Student: The target is 4a-hydroxytetrahydrobiopterin dehydratase from Rhodobacterales: MSVTAATPSDWKTVGKTASITRRFEFPDYARTSAFLDRVNALSEETGLFPDLGFAATYVNVTIPDDPERDQFALRINEAYAEGAE

The starting design is a nanobody, numbered sequentially along its chain: QVQLQESGGGLVQPGGSLRLSCAASGLTSSIKIMGWFRQAPGKEREFVAMIRWSDGSTDYADSVKGRFTISRDNGKNTVYLQMDSLKPEDTAVYYCAATRYNLYPEGRIYHFSSWGQGTQVTVSS

Predicted structure:
Amino acid sequence: MSVTAATPSDWKTVGKTASITRRFEFPDYARTSAFLDRVNALSEETGLFPDLGFAATYVNVTIPDDPERDQFALRINEAYAEGAE
Amino acid sequence: QVQLQESGGGLVQPGGSLRLSCAASGLTSSIKIMGWFRQAPGKEREFVAMIRWSDGSTDYADSVKGRFTISRDNGKNTVYLQMDSLKPEDTAVYYCAATRYNLYPEGRIYHFSSWGQGTQVTVSS
Repeated sequence: MSVTAATPSDWKTVGKTASITRRFEFPDYARTSAFLDRVNALSEETGLFPDLGFAATYVNVTIPDDPERDQFALRINEAYAEGAE
Repeated sequence: QVQLQESGGGLVQPGGSLRLSCAASGLTSSIKIMGWFRQAPGKEREFVAMIRWSDGSTDYADSVKGRFTISRDNGKNTVYLQMDSLKPEDTAVYYCAATRYNLYPEGRIYHFSSWGQGTQVTVSS
């Protein structure tokens, strides 16, 4: 039995695949890069590697359908909030 | 976990050629992209080339386009960098890199997670 919450409201479902995606914005590349490093740490811990589209000031994260999808999305939101502070 | 081992570096005259190899071991079935970076003394590490596993697509830094070719073996655990028409400015330590992410960067801002130890390429007359 999963203890997961529903898909976080700031993530959108992508097509028929049940993947979800969210775009994250940053004021500069240093913050974008730090966020990517925090995502990497989460991926190494969980084994879940999302698709990443990015440039100097944004990252589009797309998480495939996975039993841990929604929980992973919440942790990515937390990693983003850490960089905003 | 992916371990990478480069080979094939050396000393070559301008206009010459070298072929670098990178063997991957460990969790190789999860690799999505492999590539090559280089770092010259006093400079930042820079992107050279990459190959995507899913469709074989490649990308190259402008400074090497038309001269370098990245390729992979059918076994999916070795990539090669064929370097032709070498110039002194190609002198650097060349690093193999791999990622378990599908990355879609705007521009060539690649963020890889696994790195080899590097192999020296020296182009000198």

How does it sit?

Tutor: Every structure here, and every gain, loss or tie, is computed rather than measured. The binder's CDR3 loop runs along a target strand, with N102, Y104 and E106 making backbone hydrogen bonds to target L52 and F54, and L103 and P105 packing alongside. At one end, binder R100 and Y101 lie against target F49. At the other, binder I109 meets target Y29 and A56, while binder H111 reaches the target helix at S33, L36 and D37.

Student: Categorise the binder swaps R100->G + Y104->L: affinity-enhancing, affinity-reducing or affinity-neutral.

Tutor: Affinity-reducing, in the prediction. R100 originally rests on target F49 and Y104 on target D51. This candidate has no reliable pose, and neither swap can be blamed alone.

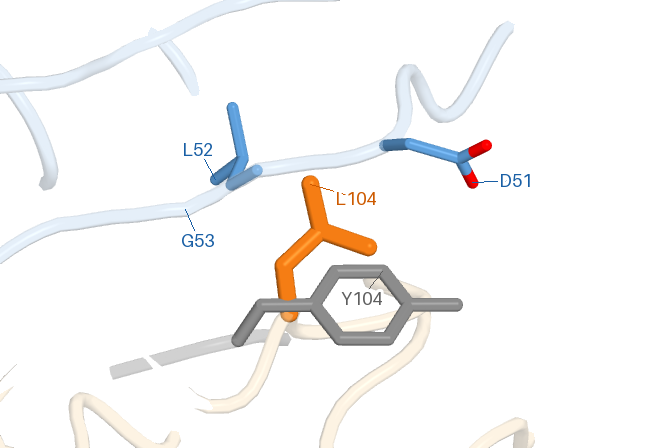
Y104->L near target D51, L52 and G53, with the old side chain gray, the new one orange and target residues blue. Dashes in these pictures mark polar contacts in a single prediction; the text goes by what most predictions agree on, which may be fewer bonds.

Student: Does Y101->F + N102->T + Y110->P + H111->Q bind more tightly than the running best?

Tutor: No, far less tightly, as modelled. The swaps alter side chains that hydrogen-bond to target N40, S43, D51 and D37, and proline may distort the loop. The new contacts are too uncertain to single out a cause.

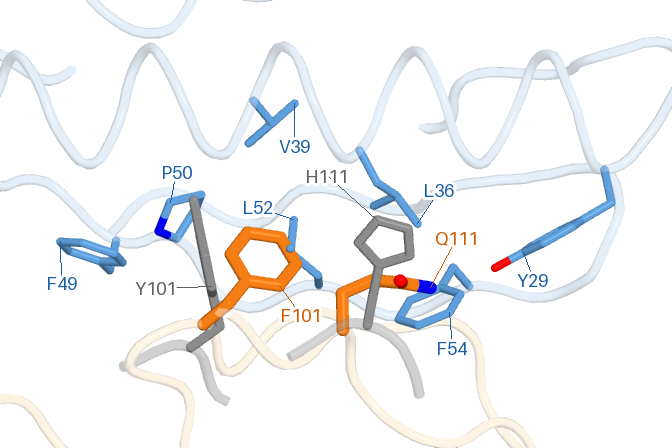
Y101->F and H111->Q laid onto the earlier pose, near target L36, V39, F49 and F54.

Student: Should I prioritize Y101->T when choosing which binders to make?

Tutor: No particular reason; predicted binding is about unchanged. Tyrosine hydrogen-bonds to target V39, N40 and S43 and lies against F49, P50 and L52. Threonine keeps only the L52 contact, so the contacts don't explain the tie.

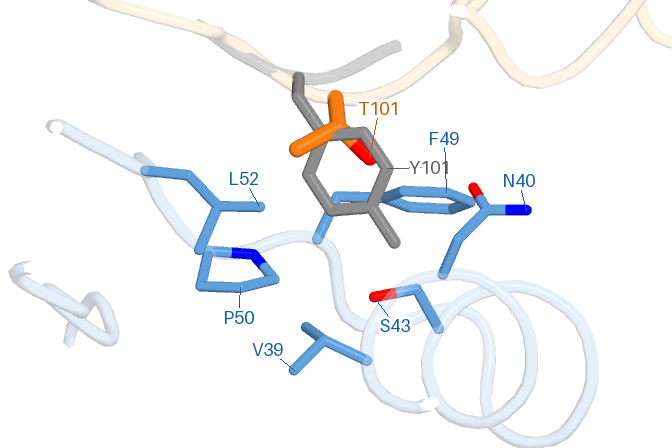
Y101->T among target N40, S43, F49 and L52.

Student: Summarise the binding consequence of Y104->N.

Tutor: Reduced predicted binding. Tyrosine leans on target D51 while its backbone pairs with the strand. Asparagine could offer the same backbone bonds, yet the candidate cannot be placed with confidence, suggesting that the side chain matters.

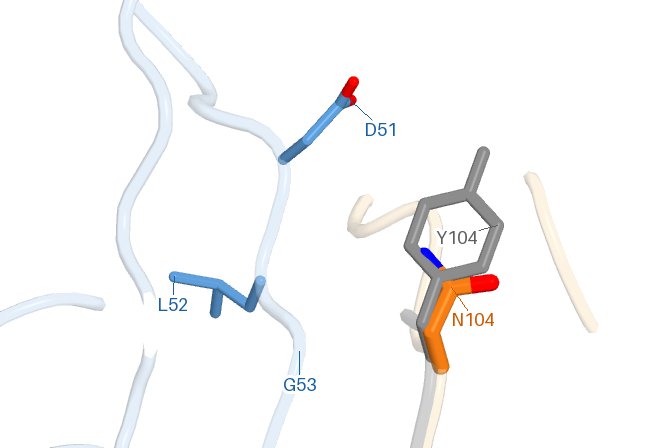
Y104->N beside target D51, L52 and G53.

Student: How would you categorise R100->I + N102->R + Y104->S + P105->K?

Tutor: As strongly affinity-reducing, by prediction. The original residues touch target F49, D51 and F54, and no dependable pose emerges without them. Changing so much of this stretch may disrupt the strand pairing.

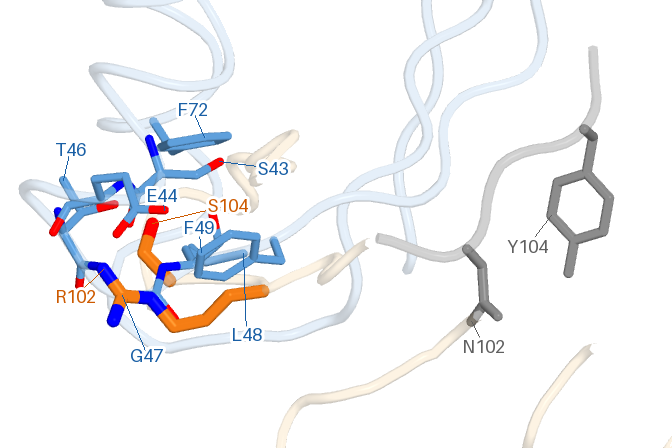
Y104->S and N102->R laid onto the earlier pose, with target S43, E44 and F49.

Student: Does R100->G + I109->F bind more tightly than the running best?

Tutor: No, it is expected to bind less tightly. Glycine removes the side chain lying on target F49, and phenylalanine adds bulk where isoleucine meets target Y29 and A56. The pose is uncertain, and the two effects cannot be separated.

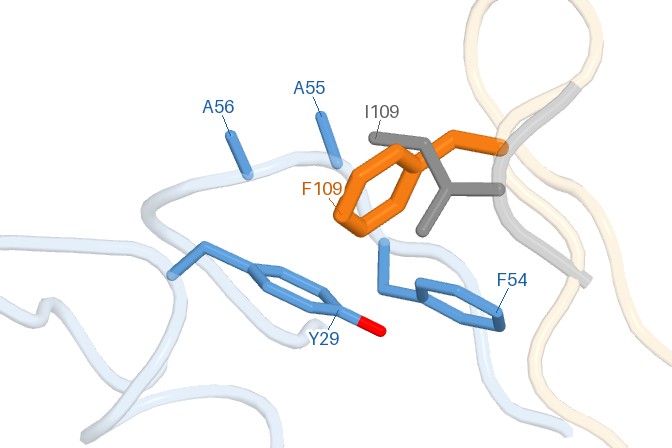
I109->F near target Y29, F54, A55 and A56.

Student: Should I prioritize Y101->I?

Tutor: No particular reason; computed binding is much the same. Isoleucine touches target N40, F49 and L52 without tyrosine's hydrogen bonds, and binder N102 loses its bond to target D51. The polar contacts at 101 appear dispensable.

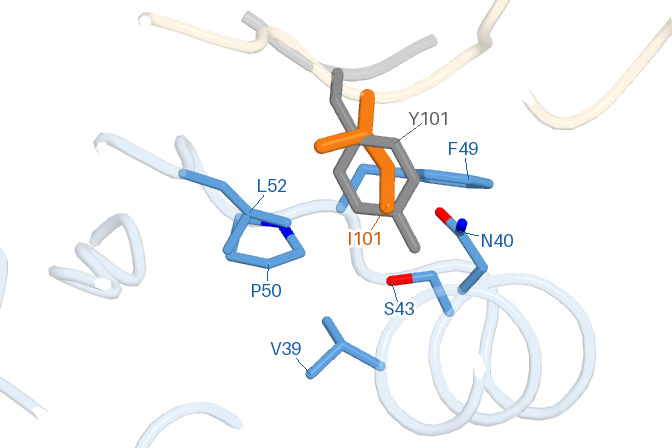
Y101->I among target N40, F49 and L52.

Student: Summarise what S113->D does to binding.

Tutor: Predicted binding is essentially unaltered. Serine only grazes target N40, and aspartate grazes N40 and F49, probably too lightly to matter.

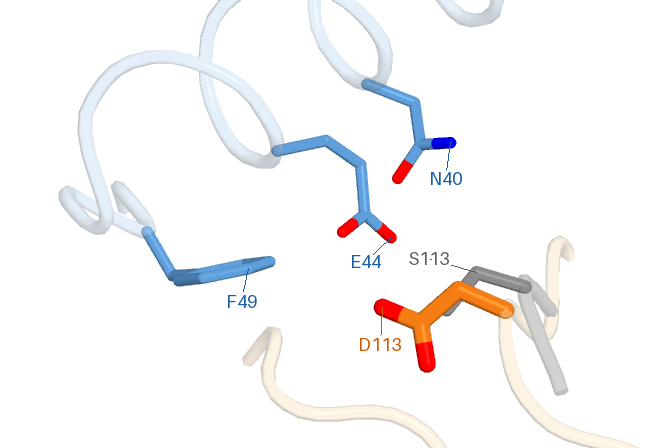
S113->D near target N40, E44 and F49.

Student: Which category fits H111->F?

Tutor: Affinity-neutral, as computed. Phenylalanine keeps target L36 and F54 and exchanges S33 for N40. The hydrogen bond to target D37 goes, as does binder Y101's bond to target V39. Nonpolar packing may offset those losses.

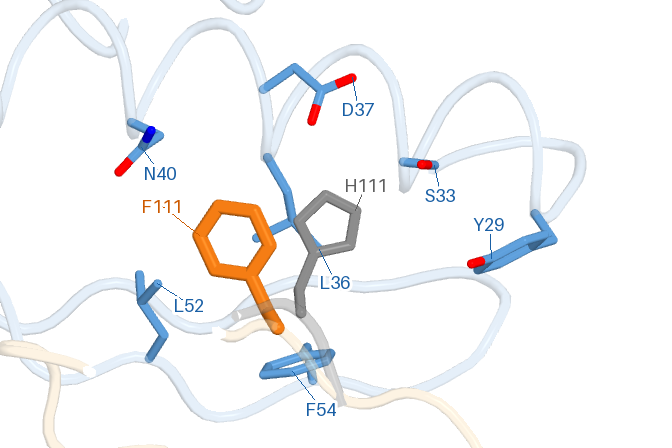
H111->F among target S33, L36, D37, N40 and F54.

Student: Does S29->D + P105->V + I109->Y + Y110->W bind more tightly than the running best?

Tutor: Yes, far more tightly in the prediction, and it replaces the starting design as the running best. Y109 keeps target Y29 and A56 and adds A55, while V105 rests on target F54 as proline does. Binder H111 gains a hydrogen bond to target S33. Binder D29 and W110 make no lasting contact. The broader ring at 109 may help, but the gain belongs to the swaps together.

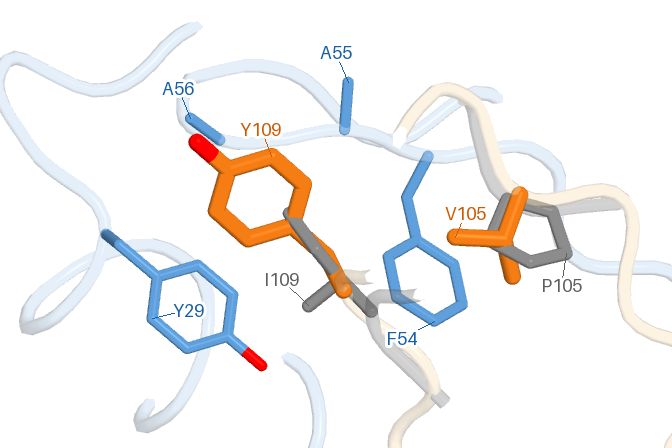
I109->Y and P105->V beside target Y29, F54, A55 and A56.

Student: Should I prioritize Y101->F + S113->G?

Tutor: Yes; predicted binding rises, and both swaps carry forward. Phenylalanine gives up the hydroxyl's hydrogen bonds but nestles among target V39, N40, S43, F49, P50 and L52, a largely nonpolar pocket that plausibly suits it. G113 loses a faint touch on target N40. Either swap could be responsible.

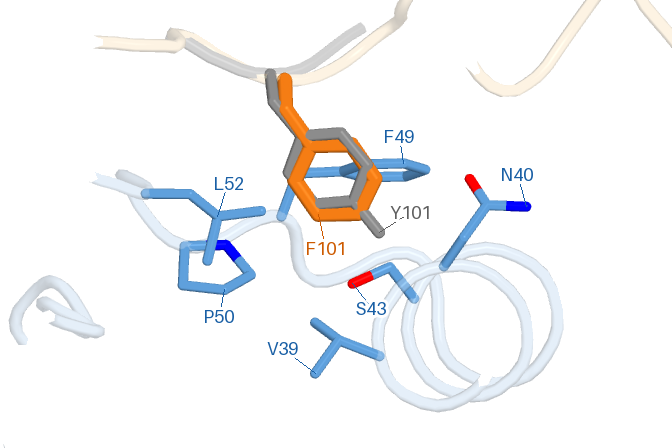
Y101->F among target V39, N40, S43, F49, P50 and L52.

Student: Summarise the binding consequence of Y109->G.

Tutor: Greatly reduced binding is predicted. Tyrosine covers target Y29, A55 and A56, whereas glycine merely brushes Y29 and F54. Binder N102 also loses its bond to target D51. Lost packing and a floppier loop are likely causes.

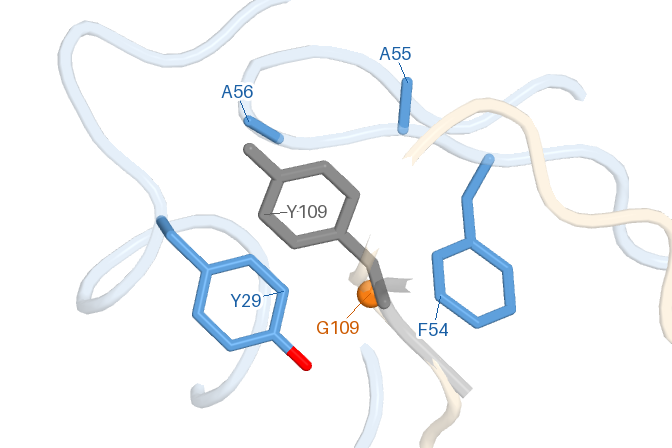
Y109->G near target Y29, F54, A55 and A56.

Student: Categorise L103->R.

Tutor: Strongly affinity-reducing, as modelled. Leucine lies against target L52 and F54, and arginine keeps only F54. That target residue also loses its backbone bond to binder Y104 and its packing with V105. New contacts from binder E106, Y109 and W110 don't compensate. A charge probably fits poorly on this hydrophobic patch.

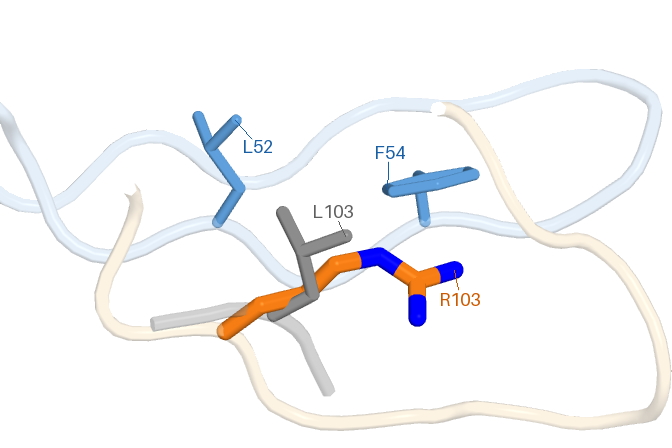
L103->R beside target L52 and F54.

Student: Does the candidate with I33->A in CDR1 bind more tightly than the running best?

Tutor: Yes, more tightly by prediction, so the swap is kept. Neither residue makes steady contact with the target, so contacts don't explain the gain. An indirect effect on how CDR3 sits is possible.

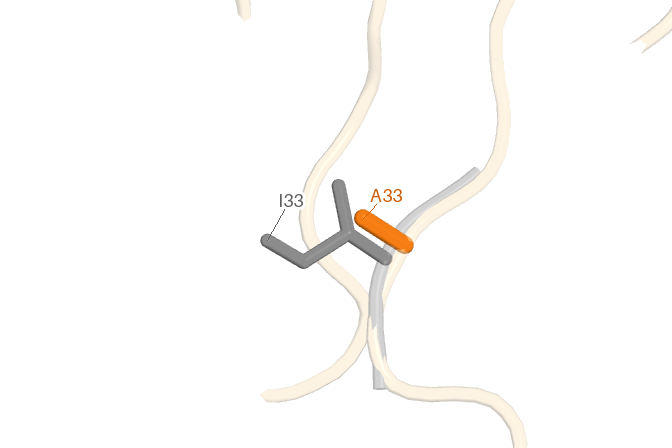
I33->A in the binder, with no target residue close enough to draw.

Student: Should I prioritize R100->K + Y109->I?

Tutor: No, deprioritize it; expected binding falls. In the running best, R100 forms a salt bridge with target E44, which lysine preserves. Isoleucine keeps the packing at 109 and adds target F54, but the backbone hydrogen bond to target Y29 disappears. That loss may matter, though neither swap is isolated.

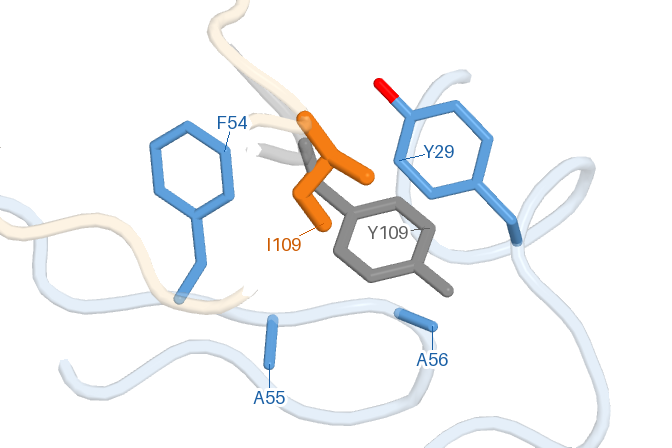
Y109->I near target Y29, F54, A55 and A56.

Student: Summarise the effect of F101->Y + N102->L + L103->A + Y104->F.

Tutor: Sharply reduced predicted binding, with no trustworthy pose. Leucine cannot make N102's side-chain hydrogen bond to target D51, and alanine offers target L52 and F54 less surface than L103. Both are plausible contributors.

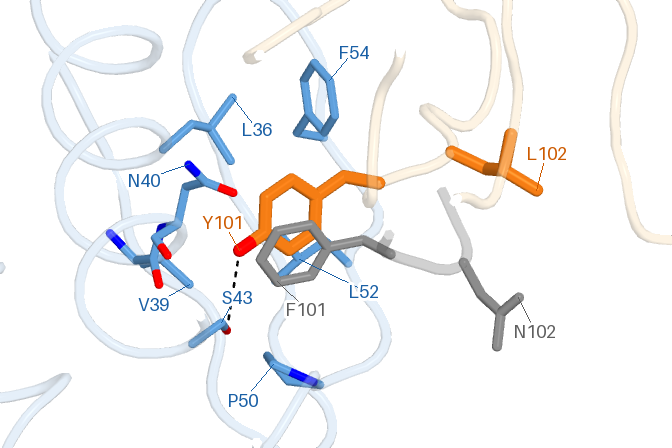
F101->Y and N102->L with target V39, N40, S43 and L52.

Student: And which category fits Y104->F alone?

Tutor: Affinity-neutral in the prediction, so tyrosine stays. Phenylalanine retains the packing on target D51 and the backbone bonds to L52 and F54. Set beside the asparagine result, this suggests that the ring matters more than its hydroxyl.

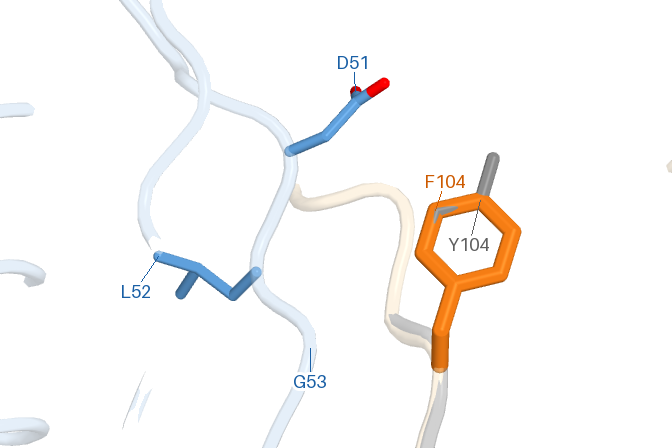
Y104->F beside target D51, L52 and G53.

Student: Does R100->F bind more tightly than the running best?

Tutor: No, far less tightly, as computed. Arginine pairs with target E44 while lying along F49. Phenylalanine cannot supply that charge, a plausible cause, although its own placement is unresolved.

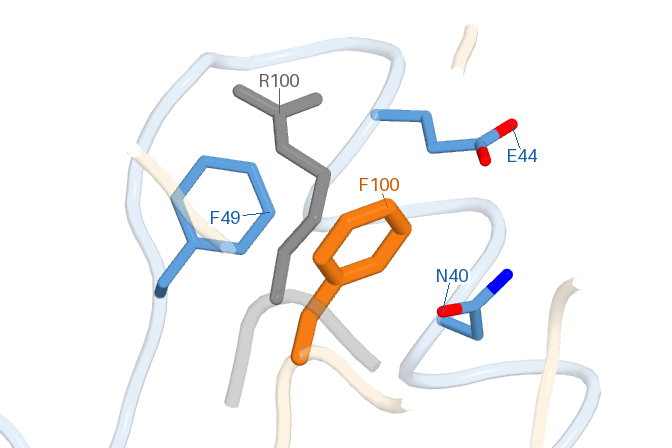
R100->F near target N40, E44 and F49.

Student: Should I prioritize H111->F on the present running best?

Tutor: No; predicted binding falls steeply. Histidine now hydrogen-bonds to both target S33 and D37. Phenylalanine still packs against the helix but makes neither bond, and binder Y109 loses its backbone bond to target Y29. The same swap is neutral in the starting design, perhaps because there is less of a network to break.

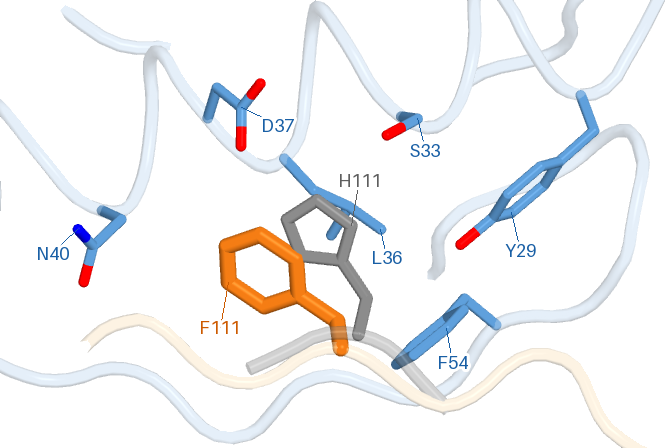
H111->F among target Y29, S33, L36, D37 and F54.

Student: Which design comes out best overall?

Tutor: The one carrying S29->D + I33->A + Y101->F + P105->V + I109->Y + Y110->W + S113->G. It has a confidently modelled interface and is predicted to bind far better than the start.

Its sequence is: QVQLQESGGGLVQPGGSLRLSCAASGLTDSIKAMGWFRQAPGKEREFVAMIRWSDGSTDYADSVKGRFTISRDNGKNTVYLQMDSLKPEDTAVYYCAATRFNLYVEGRYWHFGSWGQGTQVTVSS

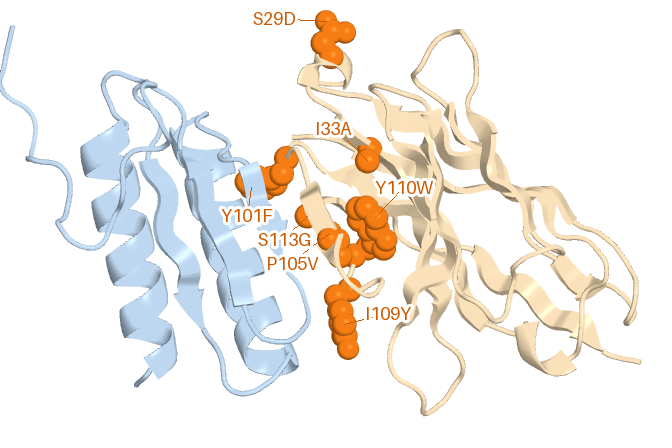
The final complex, with the target pale blue, the binder pale orange and side chains that differ from the start as orange spheres.

Student: What does this target want from a binder?

Tutor: The predictions favor a CDR3 whose backbone pairs with target L52 and F54, with hydrophobic leucine at binder 103 and an aromatic ring at 104 against target D51. Around that core, they favor arginine at 100 for target E44 and F49, tyrosine at 109 across target Y29, A55 and A56, and histidine at 111 for target S33 and D37. Binder 101 is more tolerant, with phenylalanine in the best design, and alanine is preferred to isoleucine at binder 33, away from the interface.

They argue against arginine at 103, asparagine at 104, glycine at 109, and phenylalanine at 100 or, once histidine's hydrogen-bond network is in place, at 111.